# Reshaping a nanobody against the Naegleria cyclin-dependent kinases regulatory subunit

Target sequence: MSEDISKEFNYSDKYYDDQNEYRHVTLPREFGNRVFKHFDGKLLAEEEWRGIGIEMSRGWVHYGYSPSEHHILLFYRKFSGNGVTPRVKQEQQYQKIIEERETL

Starting nanobody (VHH): QVQLVESGGGLVQAGGSLRLSCAVSGRTRSALITGWFRQAPGKEREFVATINWILGETLYADSVKGRFTISRDTAKNMVFLQMNSLKIEDTALYYCAVANNLLSSNLRDPSYYDYWGQGTQVTVSS

In silico complex, binder last:
């Protein structure tokens, strides 16, 4: 029987801007190119990227393919944690450090 | 929502050939797997053949290997079953079916498939 191709998918760590979390999923190159062709370069709905074997929690939205590397799918989701994203938190912490140094 | 329409059935003498067609419409890109099943009167629906729309891989029931060929036309969203060297025991109602998930461990199981056509009758005479 054929091997489960989804075992070869690579899931990136998450990265953030002010409001969203992001990640990308790298498919095997040949498989990913066939996926790109099958979907005619369009964005995949949740049921579609789950159907090709991508497994992630709810809320992720496919919003693009990596330029020139269409086997890499780009996803975003509203930040699901309490409060602000890690990026915003890091910026706030940096501002506090700057403010403390200026008062010394 | 995928719709399936089979055609190409009919009466044929043993040893003859038929080509079945399955036209896939609606959300056609969600159709990742297409299969052919058949059901003779008083029997359970049995697996015939399947094709993967992404990888092009095929799978056949042992009873039809070497005689039947599944193929596709992605531009027309059609799947075909070429049936050669037909036998009387191939007489059945032939169904086209679609699944929207590549991860199934058992493509031979009818319960894996999400959408079904109405069937086309194939009758093989002696």
């Amino acid at each position: 029987m054929s091997e489960d191709i989804s075992k070869e998918f690579n899931y990136s760590d998450k990265y953030y801007d002010d409001q969203n979390e992001y990640r990308h999923v790298t498919l095997p190159r040949e498989f990913g190119n066939r996926v790109f062709k099958h979907f005619d370069g369009k964005l995949l709905a949740e049921e579609e990227w789950r159907g090709i074997g991508i497994e992630m929690s709810r809320g992720w939205v496919h919003y693009g393919y990596s330029p020139s590397e269409h086997h890499i799918l780009l996803f975003y989701r509203k930040f699901s944690g309490n409060g602000v994203t890690p990026r915003v938190k890091q910026e706030q912490q940096y501002q506090k450090i700057i403010e403390e140094r200026e008062t010394l | 929502q995928v719709q399936l329409v089979e055609s190409g059935g009919g009466l044929v003498q043993a040893g003859g050939s038929l080509r079945l067609s399955c036209a896939v419409s609606g959300r056609t890109r969600s159709a990742l797997i297409t299969g052919w099943f058949r059901q003779a009167p008083g029997k359970e629906r049995e697996f015939v053949a399947t094709i993967n729309w992404i990888l092009g891989e095929t799978l056949y029931a042992d009873s039809v290997k070497g005689r039947f060929t599944i193929s596709r036309d992605t531009a027309k969203n059609m799947v075909f079953l070429q049936m050669n060297s037909l036998k009387i025991e191939d007489t059945a109602l032939y169904y086209c079916a679609v699944a929207n998930n590549l991860l199934s461990s058992n493509l031979r199981d009818p319960s894996y498939y999400d959408y079904w056509g109405q069937g086309t009758q194939v009758t093989v005479s002696s």

The starting nanobody sat against a helical patch of the target. From CDR1, Arg27 formed a salt bridge with target Glu47, while Arg29 and Leu32 gathered around target His38. From CDR2, Ile54 and Leu55 rested on target Phe31, and from CDR3, Leu102 and Leu103 covered target Gly51 to Gly53. Numbering runs sequentially along each chain rather than following an antibody scheme.

Every structure and outcome here was computed, and none was measured. Each variant was built from and compared with the best design so far, the incumbent.

## R29N/L55E/S104P

R29N/L55E/S104P was predicted to diminish binding sharply, and no reliable pose emerged. Arg29 had lain against target Phe39 and Leu55 against target Phe31, while Ser104 had no steady partner. A charge beside Phe31 may have been costly, but the replacements could not be judged separately.

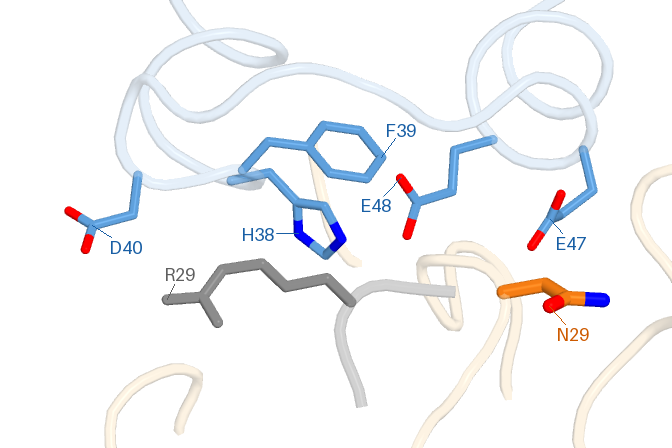
R29N overlaid on the earlier pose near target His38, Phe39 and Glu48, with the old side chain gray, the new one orange and the target blue. These views use one predicted model apiece and draw its polar contacts as dashes; only those that persist from model to model count as bonds in the text.

## R29K/A31G/N101Q

The modelled interaction got weaker with R29K/A31G/N101Q. Lys29 kept the positive charge but lost arginine's contact with target Phe39 and its backbone hydrogen bond to target His38, suggesting that charge alone was insufficient. Positions 31 and 101 still only grazed the target.

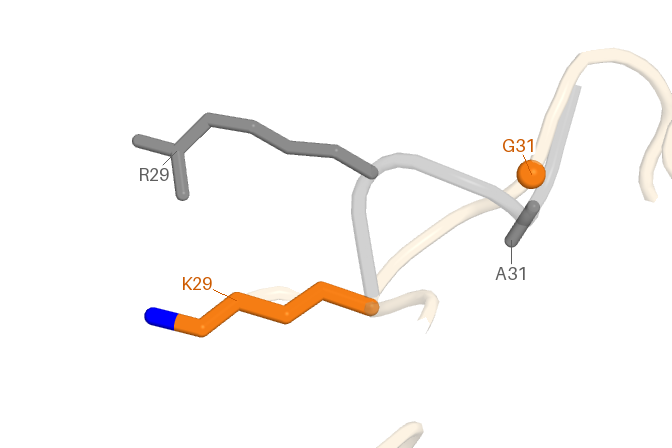
R29K and A31G, with the old binder overlaid on the new pose.

## R29F/A31S/N101F

R29F/A31S/N101F brought a predicted loss. Phe29 still leaned on target Phe39, but the backbone hydrogen bond to target His38 now came from Ser31. Phe101 settled against target Gly51. These new contacts apparently did not make up for replacing arginine.

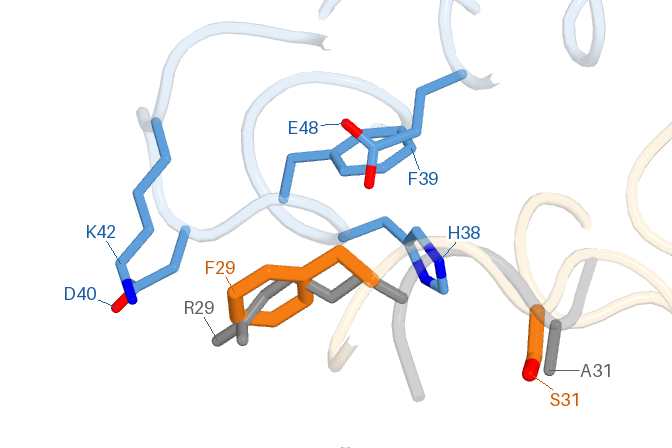
R29F and A31S near target His38, Phe39 and Glu48.

## L59F/N101T/L103Y

Predicted binding was essentially unchanged by L59F/N101T/L103Y, so the incumbent stayed. Where Leu103 had met only target Gly53, the larger Tyr103 also reached Asp4, Ile5 and Ile52. Phe59 and Thr101 merely brushed the target. Wider contact did not translate into a net benefit.

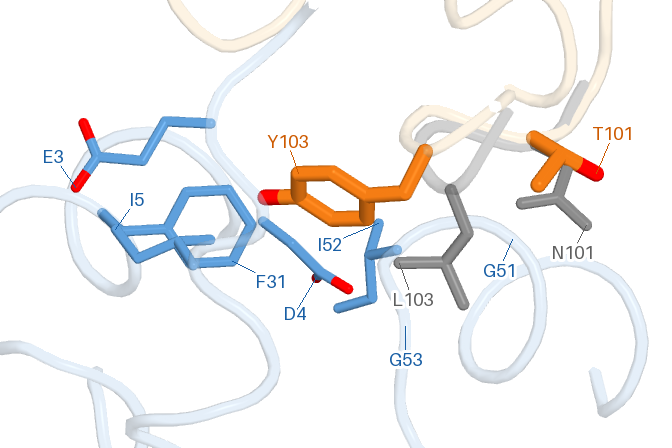
L103Y and N101T near target Asp4, Ile5, Ile52 and Gly53.

## I54V

On its own, I54V was predicted to diminish binding. Ile54 had spanned target Phe31 and His38. Valine, one carbon smaller, kept His38 and picked up Arg34 and Val35, but lost Phe31. Reaching that aromatic ring probably mattered.

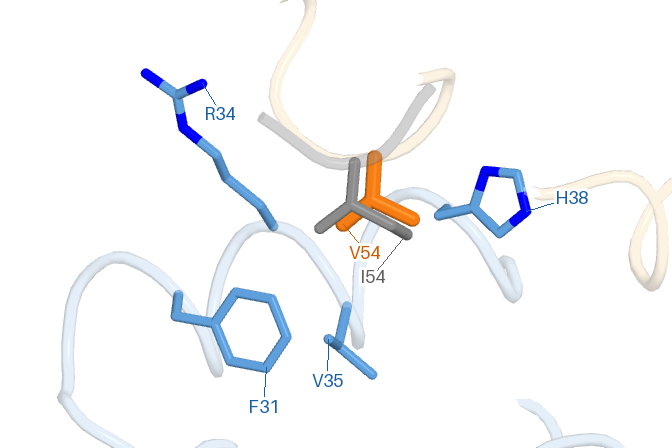
I54V among target Phe31, Arg34, Val35 and His38.

## R27Q/L55S/L102D

A large predicted loss followed R27Q/L55S/L102D, whose placement on the target was uncertain. The variant removed the charge that had paired with target Glu47 and made both leucines on target Phe31 polar. Any of these changes could have contributed.

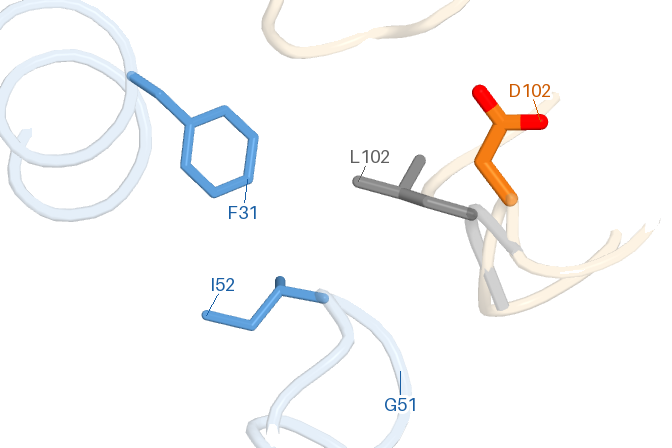
L102D overlaid on the earlier pose near target Phe31, Gly51 and Ile52.

## W53H/I54Y/N100S

With W53H/I54Y/N100S, the modelled interaction got much weaker and no convincing complex formed. Trp53 and Asn100 had been marginal contacts, whereas Ile54 had nestled against the target helix. Tyrosine may have been too bulky there, though the other replacements could have altered the loops.

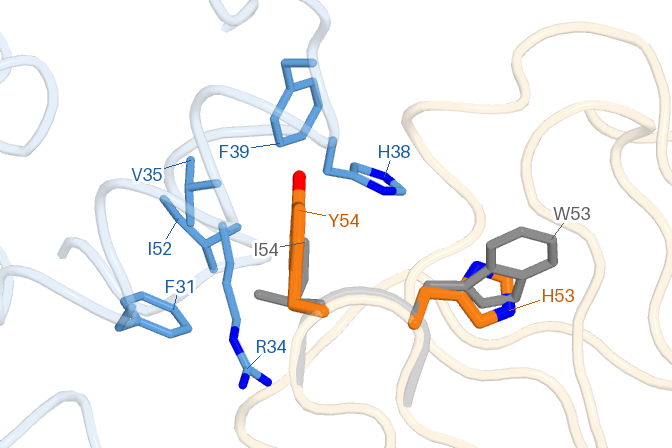
I54Y and W53H overlaid on the earlier pose near target Phe31, Val35 and His38.

## L102E

L102E alone produced a large predicted loss and left the pose unresolved. Leu102 had packed against target Phe31 and Ile52, with a backbone-to-backbone hydrogen bond to target Gly51. Burying a carboxylate against those nonpolar side chains would probably strip it of water without offering a partner.

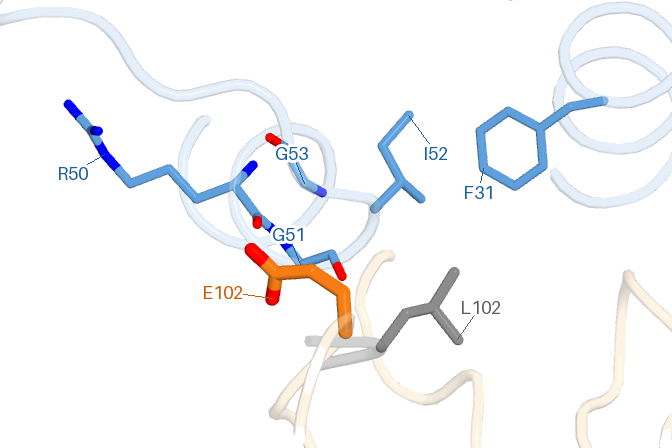
L102E overlaid on the earlier pose near target Phe31, Gly51 and Ile52.

## R29Y/G56F/L102M

R29Y/G56F/L102M was predicted to diminish binding greatly, with no dependable pose. Methionine kept position 102 nonpolar, so leucine's branched shape might matter too. However, the variant also removed Arg29 from target Phe39 and put a large ring at Gly56, which had no steady contact.

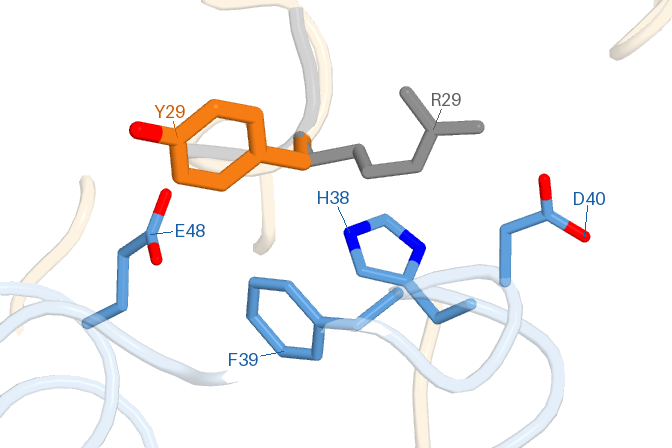
R29Y overlaid on the earlier pose near target His38, Phe39 and Glu48.

## A31V/N100P/N101S

A31V/N100P/N101S gave a predicted gain and became the incumbent. Ala31 had only grazed target His38, whereas Val31 hydrogen-bonded to it through its backbone. Pro100 and Ser101, like the asparagines before them, just skimmed target Gly51. Proline may have stiffened CDR3 favorably, but no replacement was isolated.

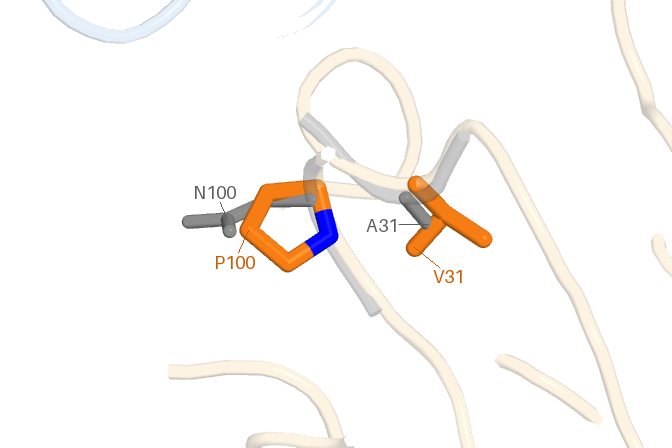
The N100P and A31V replacements in close-up.

## A99G

A99G was predicted to boost binding further and was carried forward. Neither alanine nor glycine made steady contact with the target, although binder Ile54 gained contact with target Val35. The effect was presumably indirect, perhaps because glycine let CDR3 settle differently.

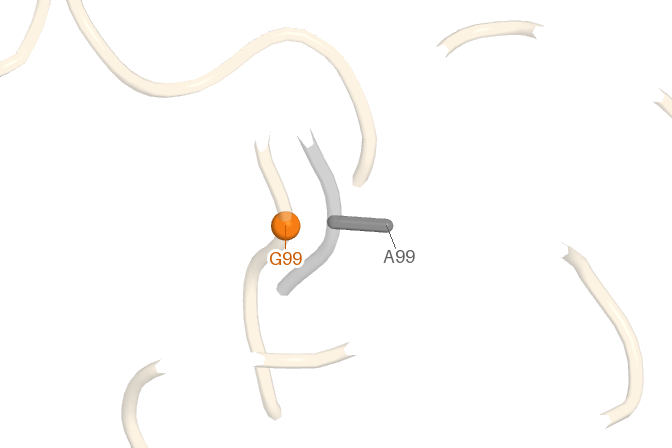
The A99G replacement in close-up.

## L32F/L102Y/L103F

The modelled interaction became far weaker with L32F/L102Y/L103F, and the pose could not be trusted. In the incumbent, Leu32 fitted among target His38, Phe39, Gly51 and Ile52, while Leu102 met Ser2, Phe31 and Ile52. Aromatic rings may have crowded these two spots. Leu103 had been only a fringe contact.

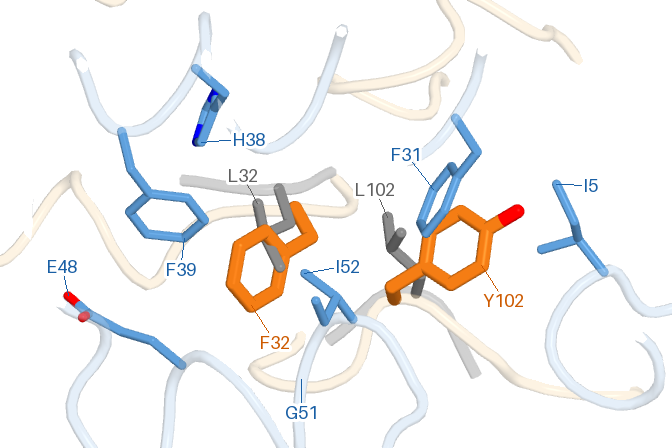
L32F and L102Y near target Phe31, His38, Phe39 and Ile52.

## R29N

R29N by itself led to a predicted loss. By now Arg29, despite lying near the like charge of target Lys42, formed a salt bridge with target Glu48 and a hydrogen bond to the backbone of target Leu43. Asparagine kept only the His38 and Phe39 contacts, and binder Arg27 also lost its bridge to Glu48. Arginine's long reach and multiple hydrogen-bond donors seemed to suit this site.

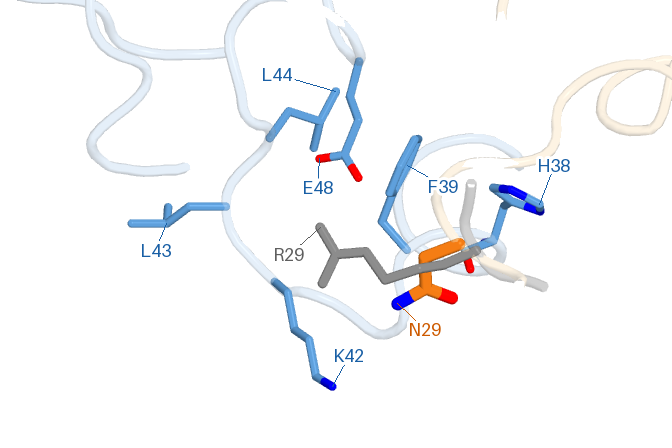
R29N near target Phe39, Lys42, Leu43 and Glu48.

## R29N/L102Y/S104Y

R29N/L102Y/S104Y made the modelled interaction much weaker. Asn29 again lacked the salt bridge. Tyr102 kept target Phe31 but lost Ile52, Ser2 and the Gly51 backbone bond, while Tyr104 gave up serine's hydrogen bond to target Glu3. Binder Ile54 slipped off target Arg34 and Val35, although binder Ser30 and Ser101 found new hydrogen bonds. Since R29N alone cost less, one or both tyrosines probably deepened the loss.

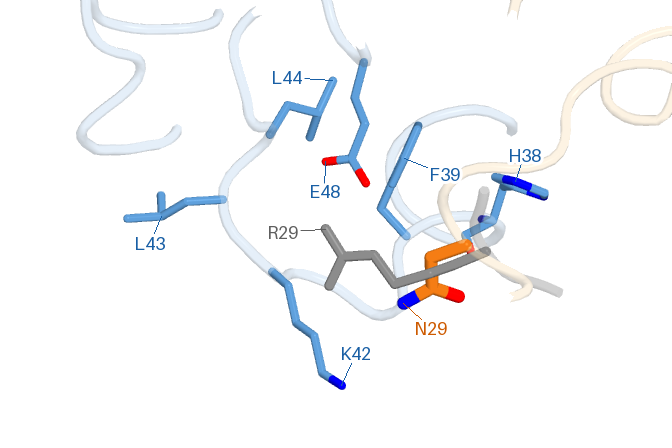
R29N beside target His38, Phe39, Leu43 and Glu48.

## E57D/L103R/S104P

A predicted gain made E57D/L103R/S104P the new incumbent. Arg103 replaced a loosely touching leucine and formed a salt bridge with target Glu55. Pro104 traded serine's bond to target Glu3 for packing against Asp4, and Asp57 kept glutamate's contact with target Met1. The new charge pair was a plausible contributor, but was not tested alone.

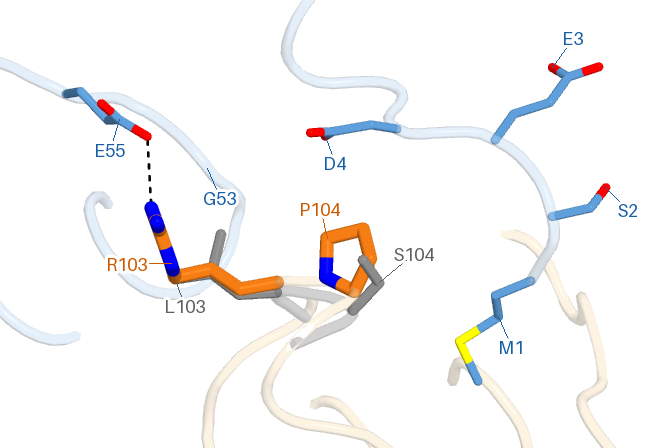
L103R and S104P near target Glu3, Asp4 and Glu55.

## R27V/G56A/P104L

R27V/G56A/P104L was predicted to diminish binding. Val27 could not keep arginine's salt bridge to target Glu48, though binder Ser30 gained a hydrogen bond there. Leu104 added target Glu3 to proline's Asp4 contact, and Ala56, like glycine, had no steady partner. Elsewhere, binder Leu32 lost target Phe39, and binder Leu55 lost its backbone bond to target Arg34. These losses apparently outweighed the additions.

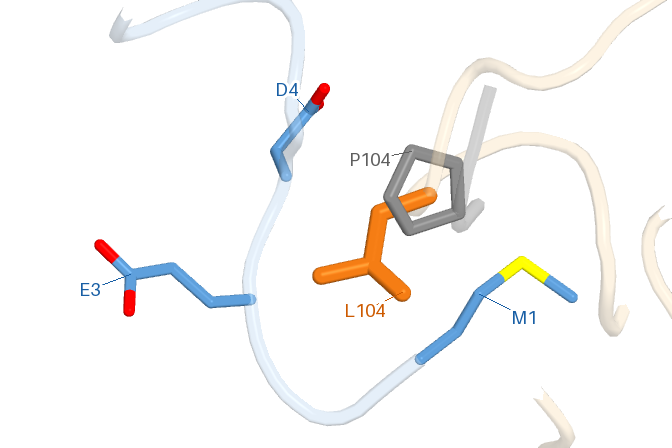
P104L near target Met1, Glu3 and Asp4.

## The resulting design

The best design carried A31V/E57D/A99G/N100P/N101S/L103R/S104P. It showed a large predicted gain over the start, with a confidently modelled interface.

Final sequence: QVQLVESGGGLVQAGGSLRLSCAVSGRTRSVLITGWFRQAPGKEREFVATINWILGDTLYADSVKGRFTISRDTAKNMVFLQMNSLKIEDTALYYCAVGPSLRPSNLRDPSYYDYWGQGTQVTVSS

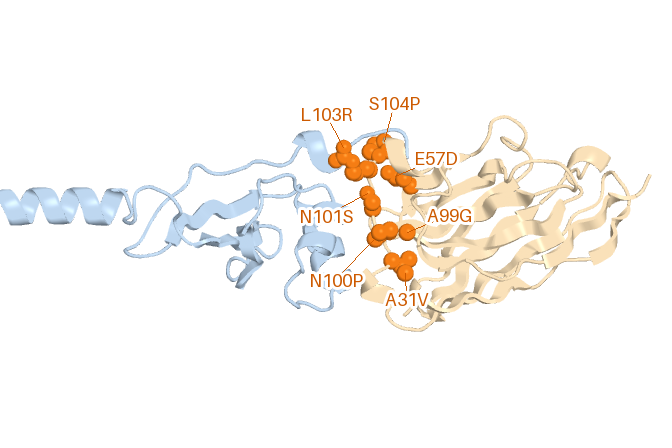
The whole final complex, with the target pale blue, the binder pale orange and the changed side chains as orange spheres.

## What this target wants

The predictions favored a core of branched, nonpolar side chains: binder Leu32, Ile54, Leu55 and Leu102, covering target Phe31, His38, Phe39 and Ile52. Single replacements supported Ile54 and Leu102 directly, and every variant that altered Leu102 suffered a large predicted loss.

Around that core, the models favored arginines facing acidic residues: binder Arg27 and Arg29 at target Glu48, and Arg103 at target Glu55, with the clearest evidence for Arg29. Gly99 helped without steady contact, while Val31, Pro100 and Pro104 were supported only in combination. CDR2 also wrapped target Met1, though the value of that contact was not isolated.

The predictions argued against shortening Ile54, giving up Arg29 or putting an acidic residue at 102. Polar residues at 55 and aromatic rings at 32, 54 or 102 also looked unfavorable, although each was tried only alongside other replacements.